Q: What is the target, and where does the binder sit?

A: It is a HEPN domain-containing protein from Bacillota, possibly a single domain of it. The binder, a nanobody, sits on a mostly helical surface of charged and nonpolar side chains. All the complexes are models, so every outcome is a prediction rather than a measurement.

Q: These are the starting sequences, each numbered sequentially along its chain.

Target: MNYWLDMGEYDLNTAKAMLDTKRYLYVGFMCHQVIEKMLKGSYVSQKEEVPPYTHNLAYLAELTGLTEEFTEDQRAFIRELRPLNIETRYPENKERIMQALDNEKCLEIYSKTKELSEWIQKRLRS

Nanobody: QVQLVESGGGLVQPGGSLRLSCAASGFSFRLRTMSWVRQAPGEGFEWVSSIDFVGIIEDGDSAKGRFTTSRDDAKNTLYLQMSNLQPEDTGVYYCATYYDFGGRREASSWGQGTQVTVSS

Folding the sequences together gives this model.
Amino acid sequence: MNYWLDMGEYDLNTAKAMLDTKRYLYVGFMCHQVIEKMLKGSYVSQKEEVPPYTHNLAYLAELTGLTEEFTEDQRAFIRELRPLNIETRYPENKERIMQALDNEKCLEIYSKTKELSEWIQKRLRS
Amino acid sequence: QVQLVESGGGLVQPGGSLRLSCAASGFSFRLRTMSWVRQAPGEGFEWVSSIDFVGIIEDGDSAKGRFTTSRDDAKNTLYLQMSNLQPEDTGVYYCATYYDFGGRREASSWGQGTQVTVSS
């Protein structure tokens, strides 16, 4: 049983709920958490060790070897999730993110998160 | 296919202003960090500025205080408003898709560029 993959799926469902209720700041945050947890799940699946305590998605992708397998678009998407981790952001940055995110952007972020999450999970099962 | 088409360059006197545009297609512009890069005659490429999809701007030394980068996601267009132009700003200006991943920073796609000439 992979705790990280299960929690990542839970966060994906949470992101959908936030999208449906127009809580766009939290759509962004939950999508960041989905990918973080999927990468940590990949780490555990491959190495059978506790993943590092980090929120750095690019670093986790490198540790799991997935960076070399990502397309340019997947790497770009992971980079663009970086500012959406609001847990570590100052209040002024949160307001800027809130002003930038609308329904169209959040729909696209959610869709790309779901696709990348499924892509990562399929690679673990093969 | 990614397409980036710059426009708005021209001849301007020192102290003048220009507004450059970059029309983008073939990728999800709304979620991509975009950059302006320039090349003076006989020189290498110089990063001018970047703007991410939430609107956070990072300026290079040459841009600080004089240039303003913006984007219009509805039109898939990147802008560079340049003011107080000087002869050293002369060069070809490119828009580029740009990313920093795992400590690597690179432009992955480029336009053909638009010429800016600052001359008396």

What does the nanobody substitution S28P do?

A: Predicted affinity falls. In CDR1, S28 hydrogen-bonds to target E108, whereas proline has no hydroxyl and only grazes E108 and K112. Binder T33 also loses its hydrogen bonds to target E80, suggesting the loop shifts. The starting design remains the baseline.

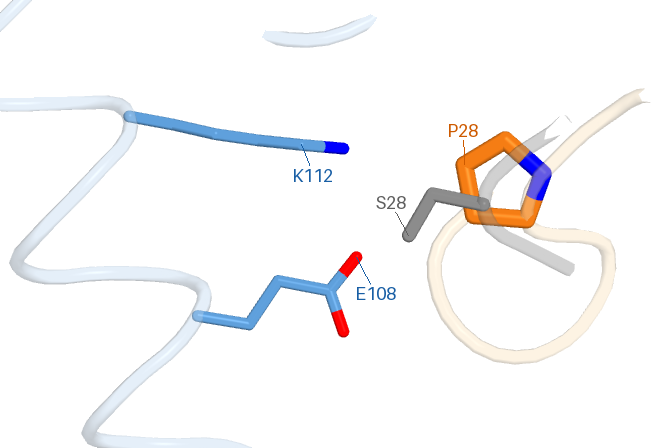
S28P near target E108 and K112, with the old side chain gray, the new one orange and target residues blue. Dashes in these pictures mark polar contacts in a single prediction; the text goes by what most predictions agree on, which may be fewer bonds.

Q: What about F53Y+S108Q?

A: The variant ranks far lower, with no reliable pose. F53 in CDR2 lies against target E80, L84 and I109, and S108 in CDR3 hydrogen-bonds to target E72. Both replacements are larger and may fit poorly, but their effects can't be separated.

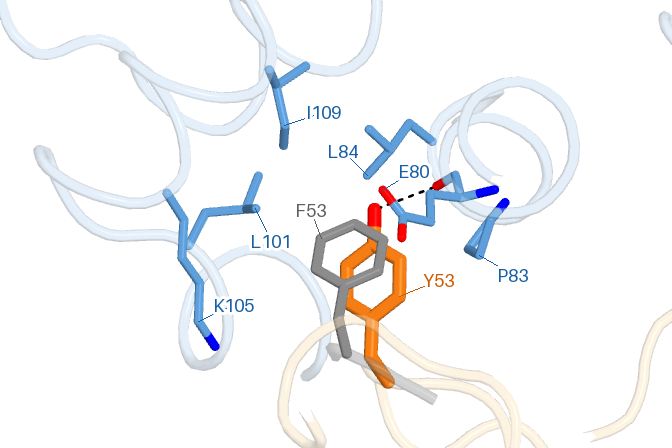
F53Y among target E80, L84, K105 and I109.

Q: And R32F+I56P+D100Y?

A: Predicted affinity drops sharply, and the binder's placement is uncertain. The substitutions remove CDR1 R32's salt bridge to target D73, put a rigid proline where CDR2 I56 touches target R96, and uncharge CDR3 D100 near target R79. Any could contribute.

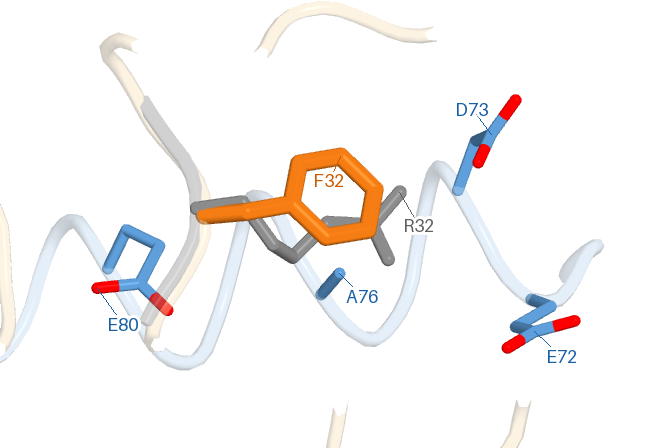
R32F laid onto the earlier pose, near target D73, A76 and E80.

Q: How does D100P+S108R fare?

A: It ranks lower, again without a dependable pose. Arginine might seem a good partner for target E72, but it is much longer than the serine bonded there, and proline may constrain CDR3.

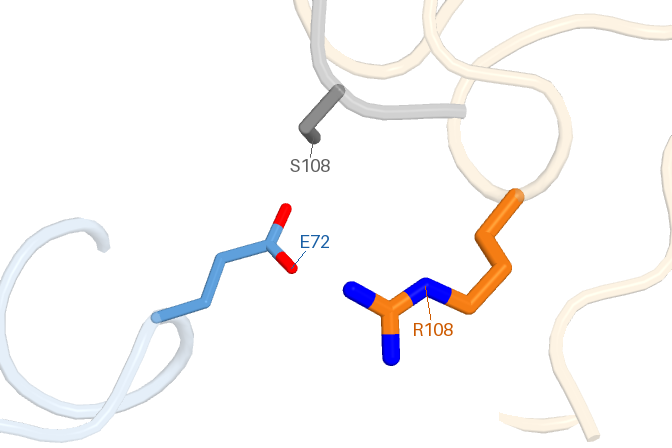
S108R laid onto the earlier pose, beside target E72.

Q: What happens with R32M+F101Q+S108I?

A: The modelled interaction gets much weaker, and no convincing pose emerges. In the baseline, CDR3 F101 nestles among target A58, T67, R75 and I78. Glutamine gives up that ring, while methionine and isoleucine cannot make the polar bonds of binder R32 and S108. The cost can't be assigned to one substitution.

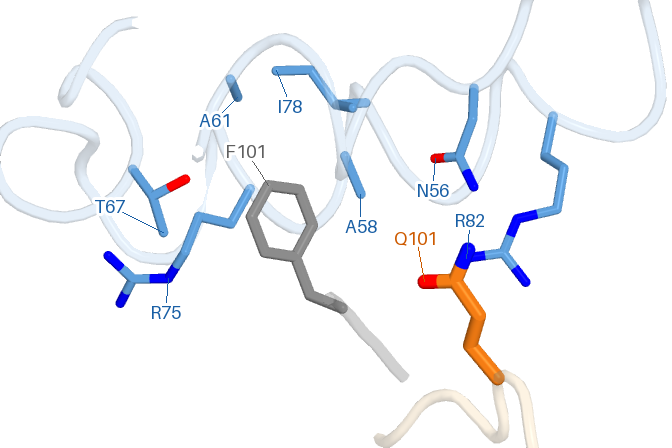
F101Q laid onto the earlier pose, among target A58, T67, R75 and I78.

Q: What does L31I+F53L do?

A: Predicted affinity increases, and this becomes the baseline. In CDR1, I31 keeps leucine's contacts with target E108, I109 and K112 and adds F77 and K105. L53 gives up the ring's packing but retains the backbone hydrogen bond to target K105. The reshaped nonpolar pair may fit this helical face better, though neither substitution is tested alone.

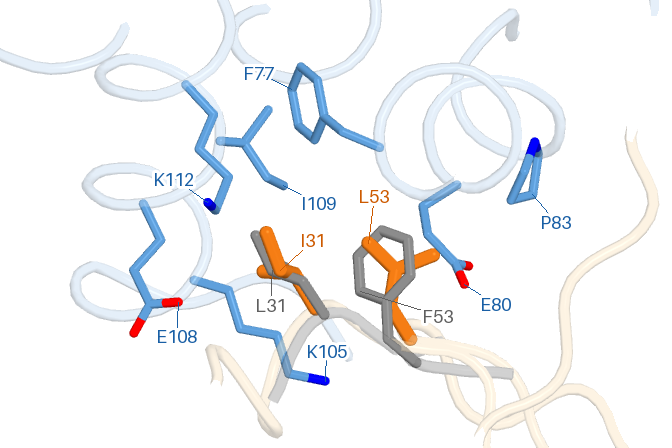
L31I+F53L with target F77, E80, K105, E108, I109 and K112.

Q: And F101Y?

A: The modelled interaction gets stronger, so Y101 is carried forward. The ring still lies against target A58, T67, R75 and I78, and tyrosine adds a hydrogen bond to T67. The pocket seems to suit a ring with a polar tip. Elsewhere, binder R32 gains a salt bridge to target E80, and binder Y99 a hydrogen bond to target R75.

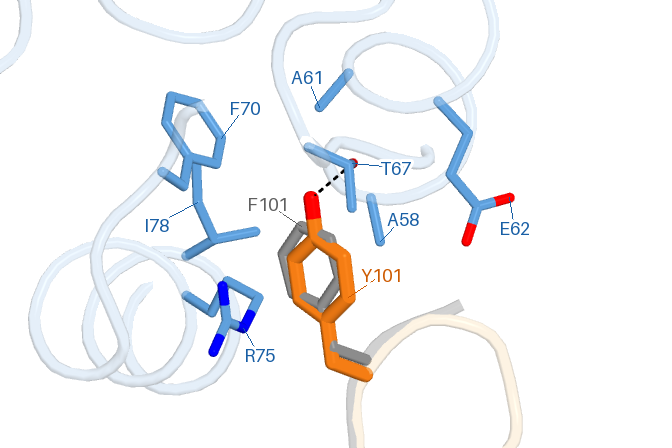
F101Y among target A58, T67, R75 and I78.

Q: What comes of I31L+T33S+Y101F?

A: Predicted affinity decreases, and the baseline stands. L31 packs much as isoleucine does, and S33 keeps threonine's hydrogen bonds to target E80. F101 loses the bond to target T67, and the new R32 and Y99 bonds also disappear. Losing the tyrosine hydroxyl is a plausible cause, consistent with F101Y, although the other substitutions may contribute.

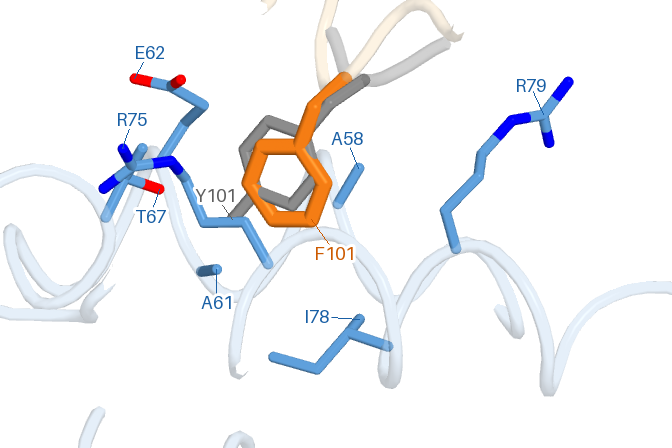
Y101F among target A58, A61, T67, R75 and I78.

Q: What about R30E?

A: Predicted affinity falls steeply, leaving no trustworthy pose. R30 in CDR1 forms salt bridges with target E104 and E108. Glutamate would put a negative charge beside those acids, so repulsion is the likely explanation.

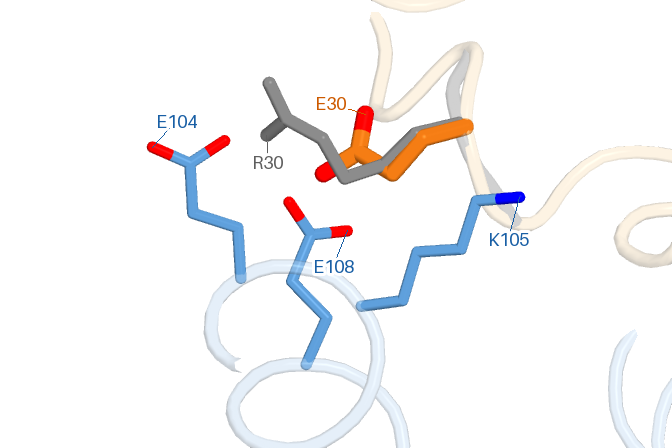
R30E laid onto the earlier pose, near target E104, K105 and E108.

Q: And Y98E?

A: It ranks far lower, and its pose is unresolved. Y98 in CDR3 only brushes target E80, so lost contacts explain little. The ring may support the loop, or a new acid may be unwelcome near E80.

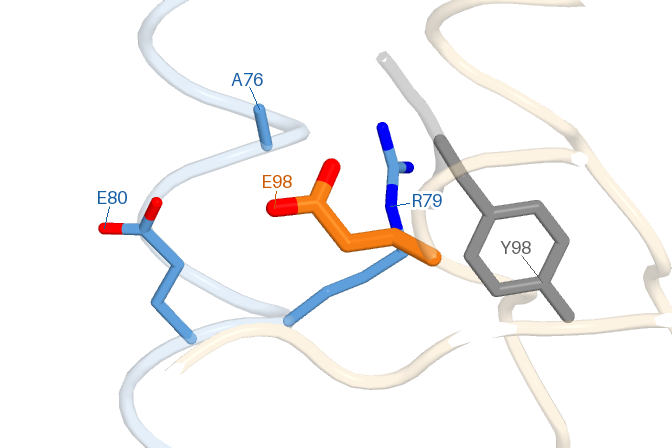
Y98E near target A76, R79 and E80.

Q: How does I31F+I56N+Y101R compare?

A: The modelled interaction is much weaker, with no settled pose. Phenylalanine may crowd I31's place against target K105, E108 and K112. Arginine replaces the Y101 ring with a positive charge near target R75, while N56 alters a marginal contact. No single cause is isolated.

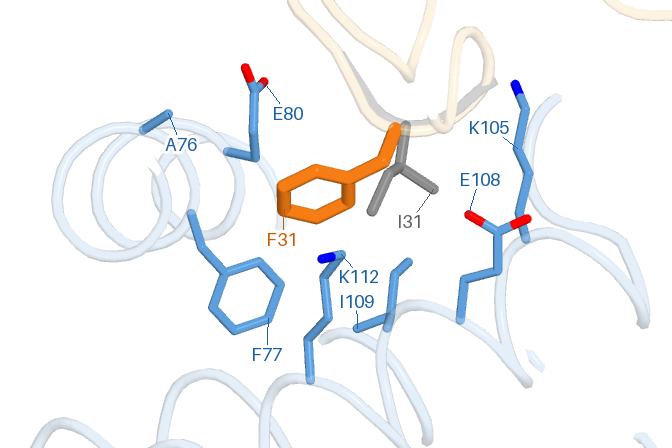
I31F laid onto the earlier pose, near target F77, K105, E108 and K112.

Q: What does R30M+T33I do?

A: Predicted affinity falls. M30 still lies along target E104, K105 and E108 but forms no salt bridges. I33 rests on target R79 and E80, without threonine's hydrogen bonds to E80. Nonpolar packing appears to be a poor substitute for polar partners at these acids.

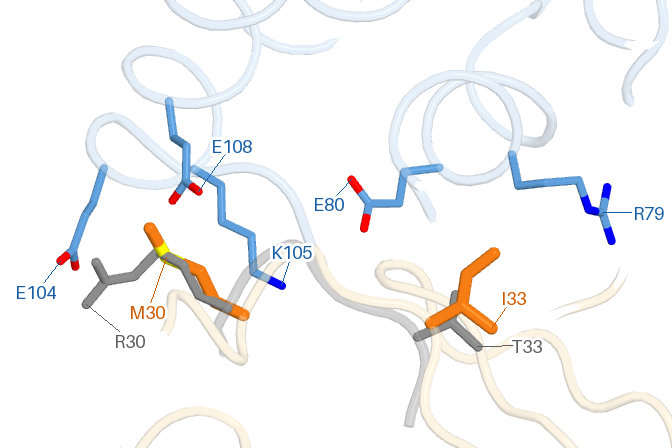
R30M+T33I with target R79, E80, E104, K105 and E108.

Q: And D52I?

A: Predicted affinity decreases greatly. Either residue at this CDR2 position only skims target P83, so direct contacts don't explain it. However, binder R32 loses its salt bridge to target E80, and binder L53 and V54 lose contact with target I109 and P83, respectively. D52 may help hold the loops in shape.

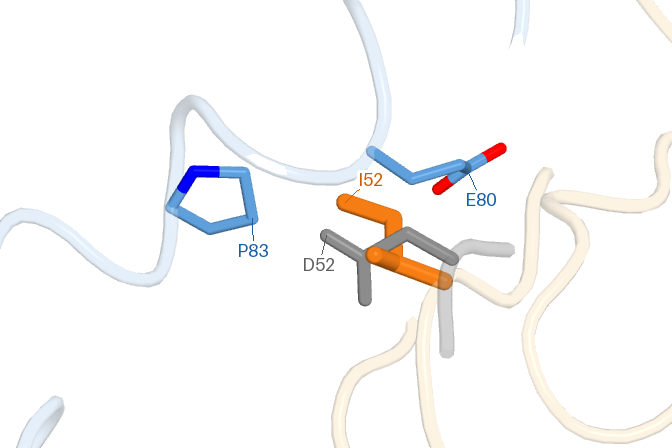
D52I near target E80 and P83.

Q: What happens with R30K+T33S+A107F?

A: Predicted affinity rises, making this the baseline. K30 keeps the salt bridge to target E108, though not to E104, and S33 preserves the hydrogen bonds to target E80. In CDR3, neither A107 nor F107 steadily touches the target. The key chemistry survives, but the contacts don't explain the gain or show which substitution provides it.

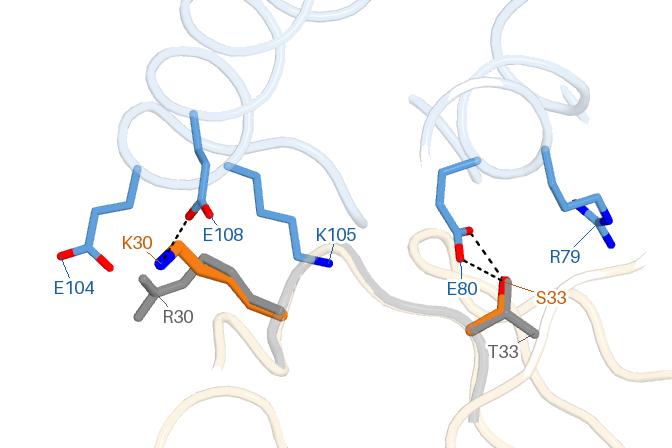
R30K+T33S with target R79, E80, E104, K105 and E108.

Q: What about Y101W?

A: Predicted affinity is essentially unchanged, so tyrosine stays. Tryptophan fills the same pocket, also reaches target A61 and R79, and hydrogen-bonds to E62 instead of T67. Binder D100 loses its backbone hydrogen bond to target R82, which may offset the added packing.

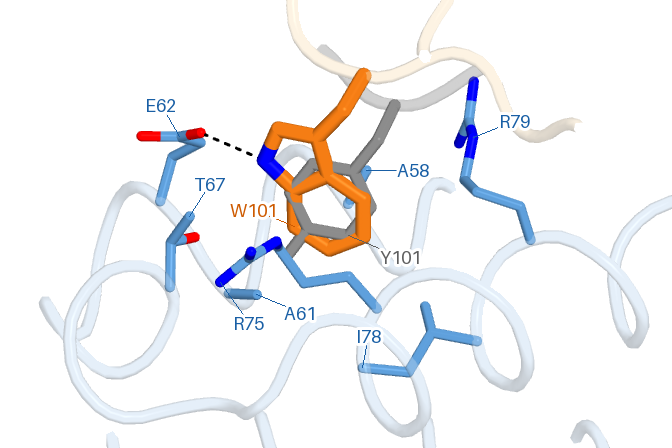
Y101W among target A58, A61, E62, T67, R75, I78 and R79.

Q: And I31Y?

A: The variant ranks far lower. Tyrosine gains a hydrogen bond to the backbone of target E104 but loses contact with K112, and binder K30 loses its salt bridge to target E108. The ring is probably too bulky here, which would also fit the earlier variant containing I31F.

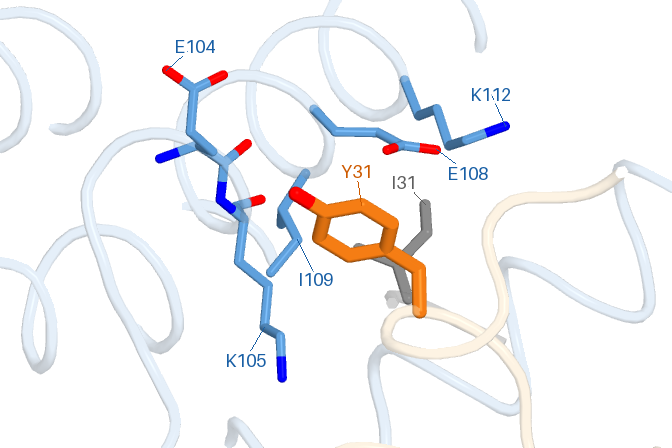
I31Y near target E104, K105, E108, I109 and K112.

Q: How does R32N+Y98F+D100F fare?

A: The modelled interaction gets much weaker. N32 touches target E80 without arginine's salt bridge, and F100 leans on target R82, losing aspartate's salt bridges to R79 and R82. F98, like tyrosine, makes little contact. Binder Y101 also loses its bond to target T67. Lost charge pairing is a likely cause, though the substitutions aren't tested separately.

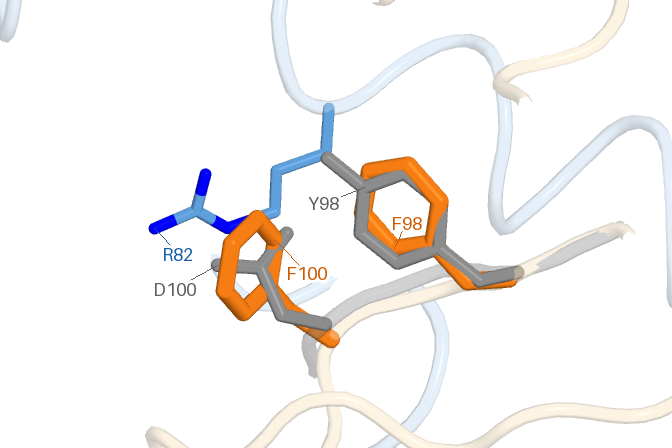
D100F and Y98F near target R82, with the old binder laid onto the new pose.

Q: Which design ranks highest overall?

A: The one carrying R30K+L31I+T33S+F53L+F101Y+A107F. Its predicted affinity is far above that of the start, and its interface is modelled with confidence.

Final nanobody: QVQLVESGGGLVQPGGSLRLSCAASGFSFKIRSMSWVRQAPGEGFEWVSSIDLVGIIEDGDSAKGRFTTSRDDAKNTLYLQMSNLQPEDTGVYYCATYYDYGGRREFSSWGQGTQVTVSS

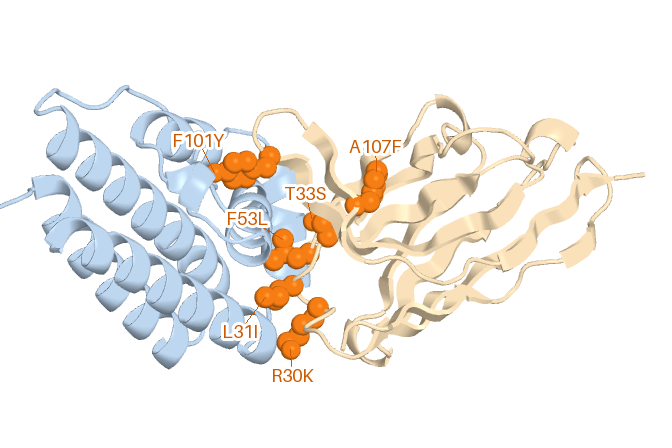
The final complex, with the target pale blue, the binder pale orange and side chains that differ from the start as orange spheres.

Q: What does this target want from a binder?

A: The predictions favor matched charges: a positive side chain at binder position 30 for target E108, arginine at 32 for target E80, and aspartate at 100 for target R79 and R82. Small hydroxyl residues at binder positions 28, 33 and 108 supply hydrogen bonds to target E108, E80 and E72, respectively.

For packing, they favor isoleucine at binder position 31 together with leucine at 53, against the target stretch from K105 to K112. Position 101 suits an aromatic ring that can donate a hydrogen bond, tyrosine or tryptophan, in the pocket of target A58, T67, R75 and I78.

The models argue against an acid at binder position 30, a bulky ring at 31, proline at 28, and trading polar bonds for nonpolar contact. They also favor keeping binder D52 and Y98, which hardly touch the target, yet whose replacement by isoleucine and glutamate, respectively, sharply lowers predicted affinity.